User: Which surface does this nanobody cover on its target, a LytR/AlgR family response regulator transcription factor from Bifidobacterium?

Target: MRIPLADIRYLDVRRNYVTVHADRDYTVKRPLGEFEAELGDGFCRVGRAMIVNLRRIRCVGRSSVQLTDGTTLPLPRGAYEPLNRAIIDQT

Starting nanobody: EVQLVESGGGLVQPGGSLRLSCAASGRTSIVLNMGWYRQAPGKGRELVAGINLIVDEIGYADSVKGRFTISRDNAKNTLYLQMNSLRPEDTAVYYCAFELIYTSGDTLYFKDYWGQGTLVTVSS

Co-folded model of the target and the binder:
């Protein structure tokens, strides 16, 4: 099975179940940090519970991020600055 | 690239014991499933024991329940099979297999990797 990285919008975790949100959802019982390490620079950890594909961000607010498909995700406190920095650093 | 290396096979008398090891080498990846399979001469490959990390369950073939124990070392990505009370019908090439998630290029893969196998012969 193959998932183009460009198709991955974001990942989130609940009780060690990570969901990869792409053309459909793929759920596995593994720590989110393993995915952060595996996915690399095109993806950014957001708080404890999310990883966002930087190329899927439409806009970033102080309390939320909107993705290119219209999905809006809440940003935890303190997540705006690191996320905005990661977007700027991406070339 | 991940490589799986089996060890611990050999010739053993009926009633004896062996411990198989399977070590993953190469870059660390996300492990979903790990298992031991065997293939006797002239037969198909069959699952012997497996760890399913998606649902956190361990399963055994009926023919080995109570005699074989699968275990792992999370820190080393090493899979073990303790084989006790061995019988001539356990004679086979034993393979380990890992189902992994990894990135390569622009793609996330879910792929099975197989070792080369280790021969276990149970004979007088």
């Amino acid at each position: 099975m193959r998932i183009p990285l460009a198709d991955i919008r974001y990942l989130d975790v609940r009780r060690n179940y990570v969901t990869v949100h792409a053309d459909r959802d793929y759920t596995v019982k593994r720590p989110l940090g393993e995915f952060e390490a595996e996915l690399g620079d095109g993806f950014c950890r957001v708080g404890r519970a999310m990883i966002v594909n930087l190329r899927r961000i439409r806009c970033v607010g102080r309390s939320s991020v909107q993705l290119t498909d219209g999905t809006t995700l809440p940003l935890p406190r303190g997540a705006y600055e690191p996320l905005n920095r990661a977007i700027i650093d991406q070339t | 690239e991940v490589q799986l290396v089996e060890s611990g096979g050999g010739l053993v008398q009926p009633g004896g014991s062996l411990r198989l090891s399977c070590a993953a080498s190469g870059r660390t990846s996300i492990v979903l499933n790990m298992g031991w399979y065997r293939q006797a001469p002239g037969k198909g490959r069959e699952l012997v024991a497996g760890i399913n990390l998606i649902v956190d369950e361990i399963g055994y073939a009926d023919s080995v329940k109570g005699r074989f124990t699968i275990s792992r070392d999370n820190a080393k990505n090493t899979l073990y099979l303790q084989m006790n009370s061995l019988r001539p019908e356990d004679t086979a090439v034993y393979y380990c297999a890992f189902e992994l998630i990894y990135t390569s290029g622009d793609t996330l893969y879910f792929k099975d990797y197989w070792g080369q196998g280790t021969l276990v012969t149970v004979s007088s």

Reply: It covers the target's strand beginning at Met1, another strand around Val28, and a helix bearing Phe35, Glu38 and Leu39. Numbering is sequential along each chain, with no antibody scheme. Every structure and binding outcome here is computed rather than measured.

User: Take arginine in place of both the binder's Thr28 and Tyr109. Is the effect on affinity positive, negative, or null?

Reply: Null, as predicted. Position 28 only grazes the target either way. Arg109 still lies against the target's Arg2, though now with like charges close together. Neither mutation is kept.

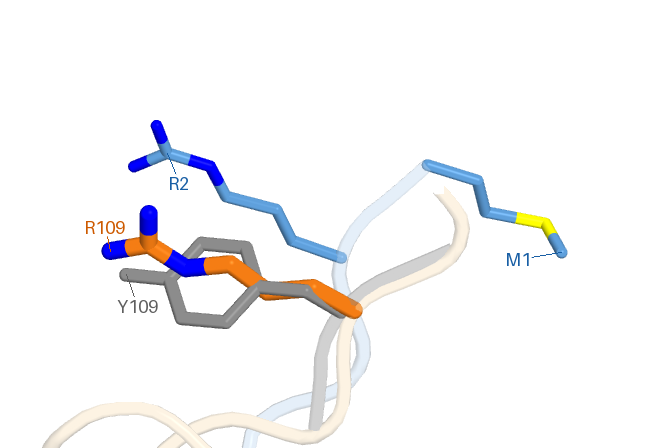
Arginine in place of Tyr109 near the target's Met1 and Arg2, with the old side chain gray, the new one orange and target residues blue. Throughout, dashed lines are the polar contacts of just the one model drawn; a bond that most other predictions lack is treated as absent in the text.

User: How would aspartate in place of Thr103 change the interaction?

Reply: It is predicted to weaken it greatly, leaving no reliable pose. In CDR3, Thr103 hydrogen-bonds to the target's Glu38 and rests against Leu39. A carboxylate there would probably repel the glutamate.

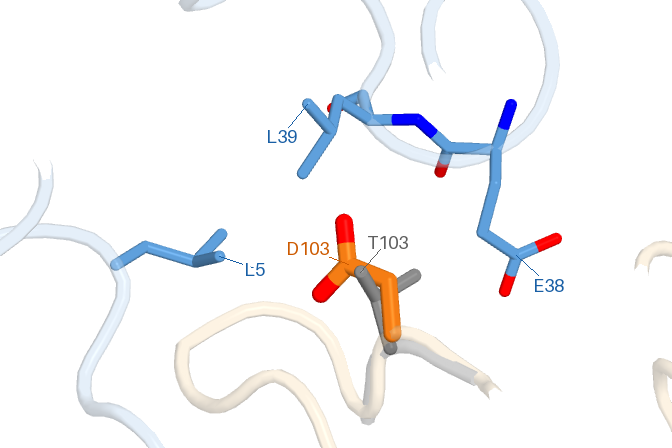
Aspartate in place of Thr103, with the target's Leu5, Glu38 and Leu39.

User: Suppose asparagine replaced Asp106. Would this be a poorer binder?

Reply: No, it is predicted to be about as good. Both residues bond to the target's Leu5 backbone to backbone, which needs no particular side chain. Asp106 stays.

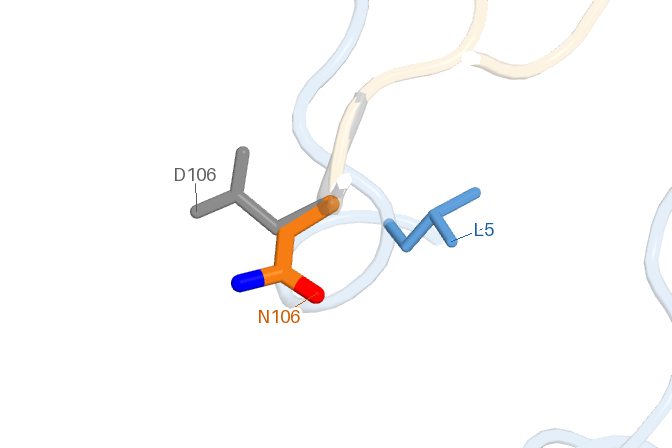
Asparagine in place of Asp106, with the target's Leu5.

User: Classify valine in place of Thr103 with serine in place of Thr107: enhancing, neutral, or detrimental?

Reply: Enhancing, by prediction, and this variant becomes the running best. Valine gives up threonine's hydroxyl but keeps a backbone hydrogen bond to the target's Glu38 and packs between Leu5 and Leu39, a plausible home for a nonpolar group. Ser107 adds a hydrogen bond to the target's Arg2. The binder's Asp106 gains a salt bridge to Arg2 too, while its Asp56 loses one to the target's Lys29. Neither mutation can be credited alone.

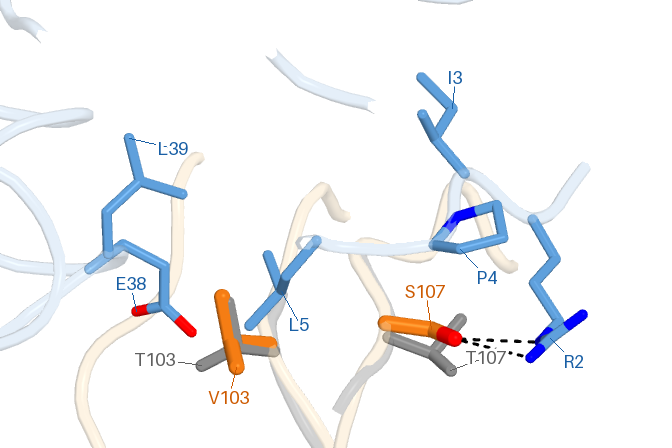
Valine in place of Thr103 and serine in place of Thr107, with target residues including Arg2, Leu5, Glu38 and Leu39.

User: Describe the change in affinity with alanine in place of Leu53.

Reply: Predicted affinity holds steady. This CDR2 residue only brushes the target's Arg30, so shortening it apparently costs little.

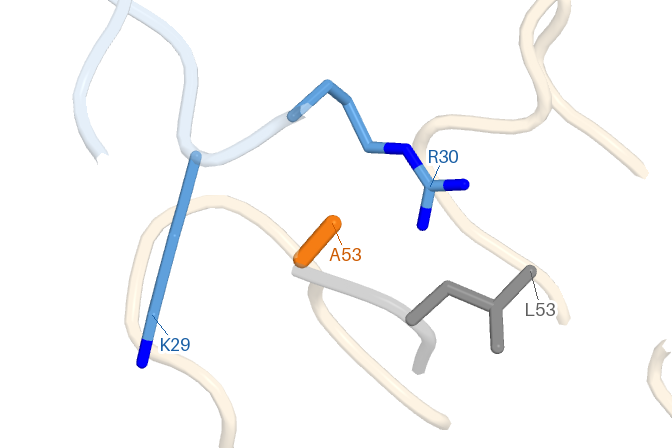
Alanine in place of Leu53, with the target's Lys29 and Arg30.

User: What happens to binding with valine in place of Ile54 and proline in place of Ser107?

Reply: It likely drops sharply, and no dependable pose emerges. Ile54 lies against the target's Lys29, and Ser107 bonds to its Arg2. Proline removes that hydroxyl and could distort the backbone pairing on either side, but the valine may share the blame.

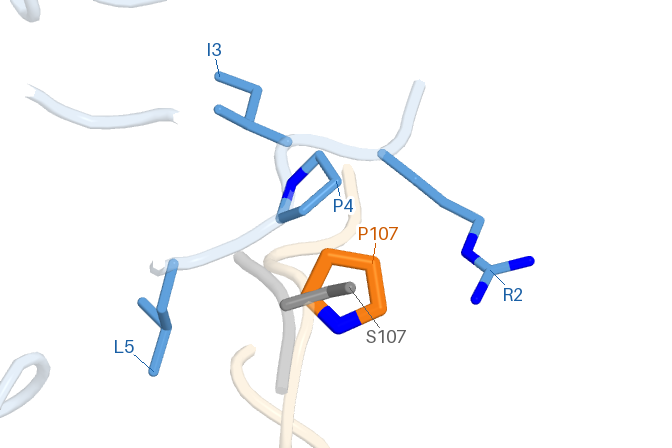
Proline in place of Ser107, with the target's Arg2 through Leu5.

User: Is the effect of phenylalanine in place of Val103 positive, negative, or null?

Reply: Strongly negative, the predictions say. The ring still touches the target's Leu5, Glu38 and Leu39, but the backbone bond to Glu38 disappears, and the binder's Leu108 leaves the target's Ile8. It is probably too bulky for the loop to sit properly.

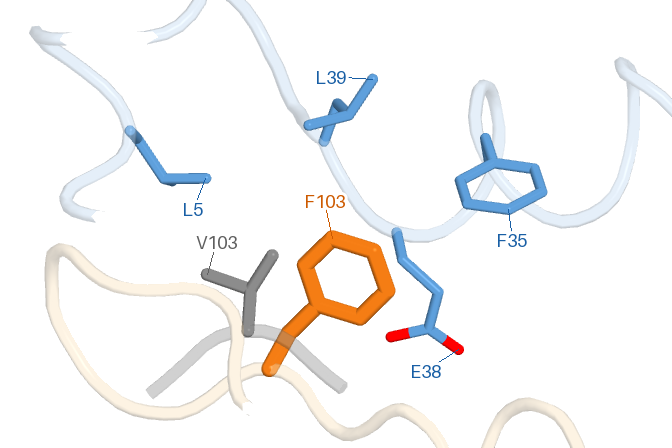
Phenylalanine in place of Val103, with the target's Leu5, Phe35, Glu38 and Leu39.

User: How would tyrosine in place of Leu108 change the interaction?

Reply: It is expected to weaken it severely, with no credible pose. Leu108 pairs its backbone with the target's Ile3 and nestles against Ile3 and Ile8. A larger ring with a polar tip probably cannot fit this greasy spot.

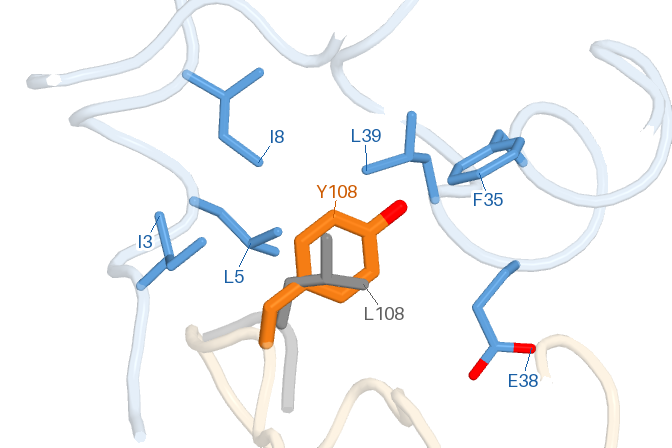
Tyrosine in place of Leu108, with target residues including Ile3, Leu5, Ile8 and Phe35.

User: Suppose tryptophan replaced Val31 and arginine replaced Val103. Would binding be poorer?

Reply: Yes, poorer in the prediction. Position 31 skims the target's Arg30 either way. Arg103 keeps valine's contacts and adds bonds to the target backbone at Leu39 and Asp41, but the binder's Ile101 and Phe110 come off the target's Val28. A long side chain at 103 may shift the loop, though the tryptophan's part is unresolved.

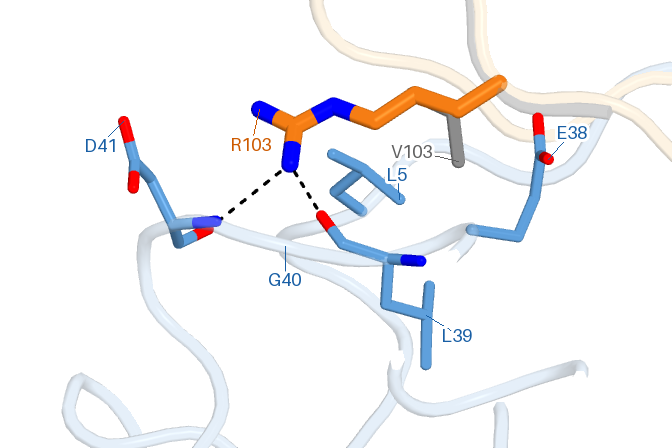
Arginine in place of Val103, with the target's Leu5 and Glu38 through Asp41.

User: Classify phenylalanine in place of Leu53: enhancing, neutral, or detrimental?

Reply: Neutral, as modelled. The ring only grazes the target's Lys29 and Arg30. The binder's Asp56 regains its salt bridge while other packing is reshuffled, with no net benefit.

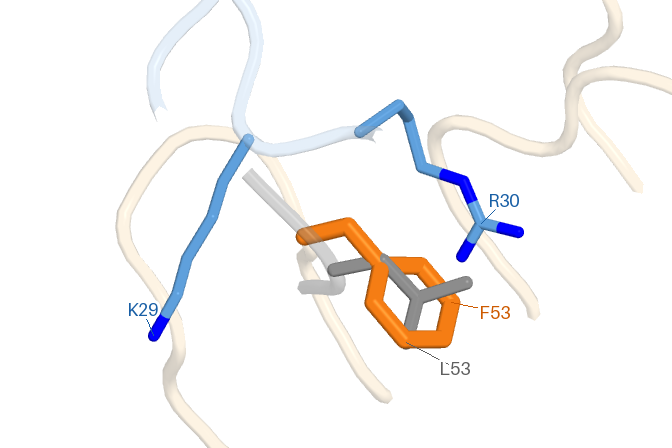
Phenylalanine in place of Leu53 near the target's Lys29 and Arg30, with the old binder laid onto the new pose.

User: Describe the change with leucine in place of Ile54 and phenylalanine in place of Tyr102.

Reply: Predicted affinity stays level. Leucine rests on the target's Lys29 as isoleucine does, and position 102 hardly reaches its Glu38 with or without a hydroxyl.

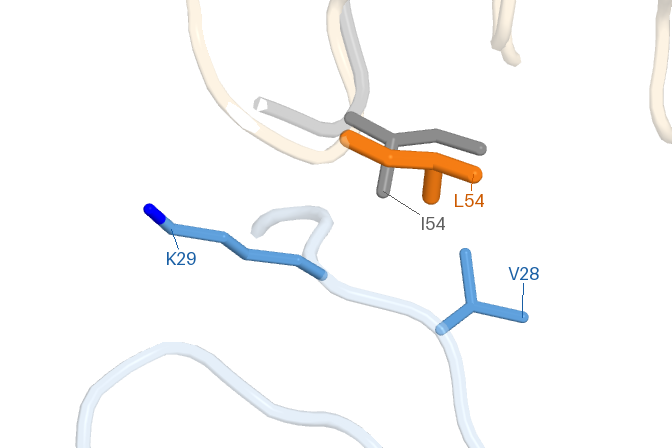
Leucine in place of Ile54, with the target's Val28 and Lys29.

User: What happens with leucine in place of Phe110?

Reply: Binding likely stays put. Leucine keeps the backbone bond and packing with the target's Met1 but loses Ile3 and Val28, suggesting that the ring's extra reach is dispensable.

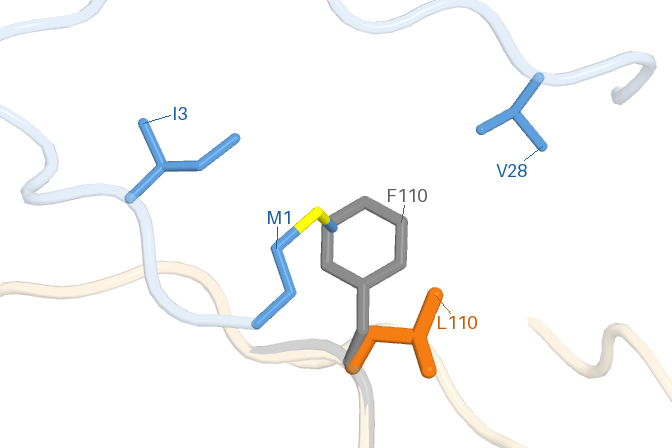
Leucine in place of Phe110, with the target's Met1, Ile3 and Val28.

User: Is the effect of glutamine in place of Val31 positive, negative, or null?

Reply: The computed effect is null. Like valine, glutamine scarcely meets the target's Arg30, and its amide finds no partner on the target.

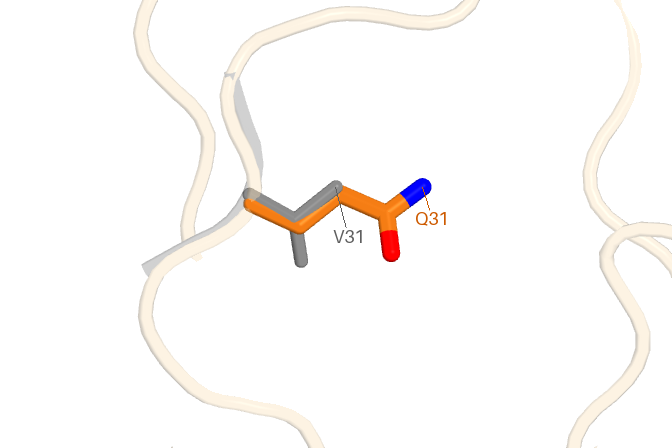
Glutamine in place of Val31, with no target residue close enough to draw.

User: How would leucine in place of Val31 change the interaction?

Reply: It likely wouldn't change it. Leucine also stays at the fringe, near the target's Arg30. The binder's Ser29 picks up a hydrogen bond to the target's Glu38, without an overall gain.

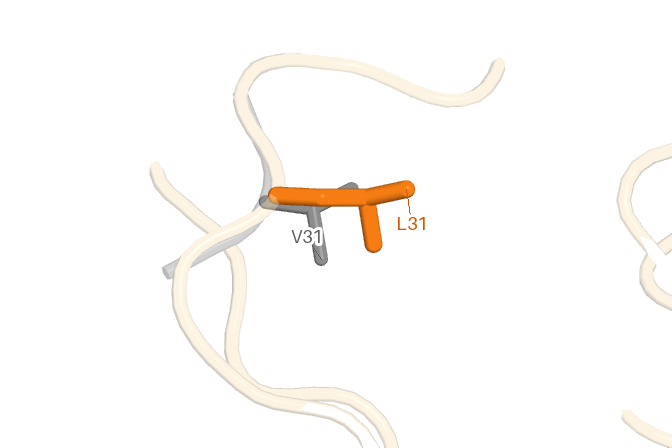
Leucine in place of Val31, with no target residue close enough to draw.

User: Suppose asparagine replaced Asp106 and serine replaced Tyr109. Would this be a poorer binder?

Reply: Yes, a poorer one is predicted. Asn106 keeps the backbone bond to the target's Leu5 but loses the salt bridge to Arg2. Ser109 trades packing on Arg2 for a hydrogen bond, while the binder's Ser107 loses its own. Asparagine was harmless before that salt bridge existed, so the charge may matter now, but so may the missing tyrosine.

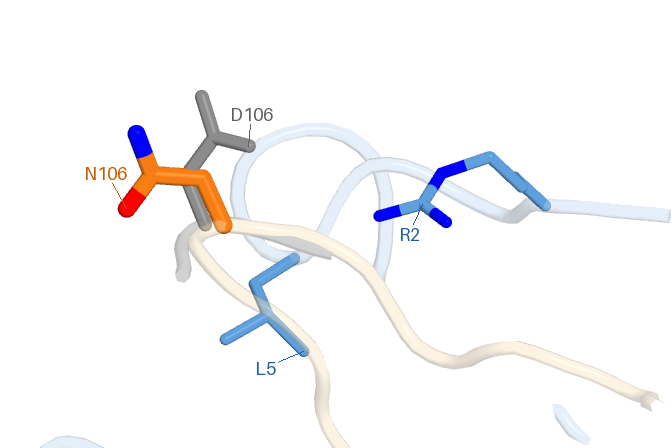
Asparagine in place of Asp106, with the target's Arg2 and Leu5.

User: Classify asparagine in place of Phe110: enhancing, neutral, or detrimental?

Reply: Predicted to be enhancing, making this variant the running best. Like leucine, asparagine holds the target's Met1 and lets go of Ile3 and Val28. It also hydrogen-bonds to the target's Tyr26, which the binder's Ile101 now packs against. Those additions probably explain the difference from leucine.

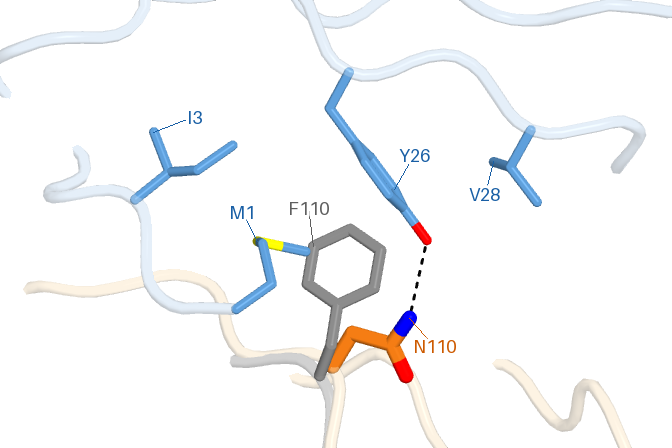
Asparagine in place of Phe110, with the target's Met1, Ile3, Tyr26 and Val28.

User: Describe the change with asparagine in place of Ser29.

Reply: Predicted affinity rises, and the mutation joins the running best. In CDR1, serine only brushes the target's Glu38. The longer asparagine hydrogen-bonds to it and lies against Ala37, apparently turning a marginal position into a useful one.

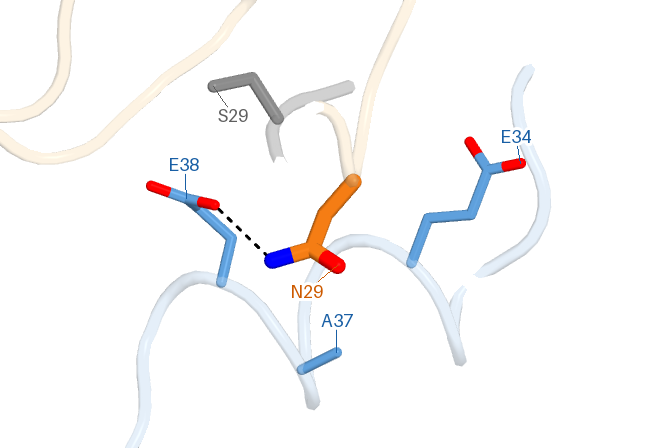
Asparagine in place of Ser29, with the target's Glu34, Ala37 and Glu38.

User: Which design is best overall, and what does this target want?

Reply: The best carries Asn29, Val103, Ser107 and Asn110. It is predicted to bind far better than the start, with a confidently modelled interface.

Final nanobody: EVQLVESGGGLVQPGGSLRLSCAASGRTNIVLNMGWYRQAPGKGRELVAGINLIVDEIGYADSVKGRFTISRDNAKNTLYLQMNSLRPEDTAVYYCAFELIYVSGDSLYNKDYWGQGTLVTVSS

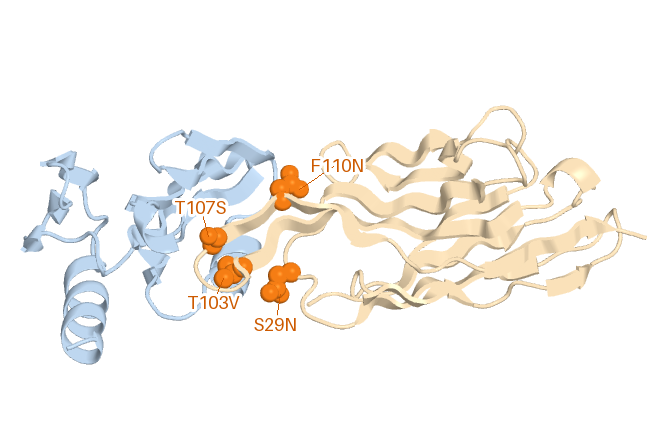
The final complex, with the target pale blue, the binder pale orange and side chains differing from the start as orange spheres.

The predictions favor a CDR3 whose backbone at 106, 108 and 110 pairs with the target's Leu5, Ile3 and Met1. They favor compact valine at 103, leucine at 108, and asparagine at 110 to bond with the target's Tyr26. The binder's Asp106, Ser107 and Tyr109 surround the target's Arg2 with a negative charge, a hydroxyl and a ring.

The target's Glu38 suits hydrogen-bond donors and positive charge, supplied by the binder's Asn29 and Arg27. The binder's nonpolar Ile30 and Ile101 cover the target's Phe35, though neither was varied. Binder positions 31 and 53 appear to offer little.

The predictions argue against aspartate or phenylalanine at 103 and tyrosine at 108. Arginine at 103, proline at 107 and stripping side-chain contacts from the target's Arg2 also look risky, though that evidence comes from paired mutations.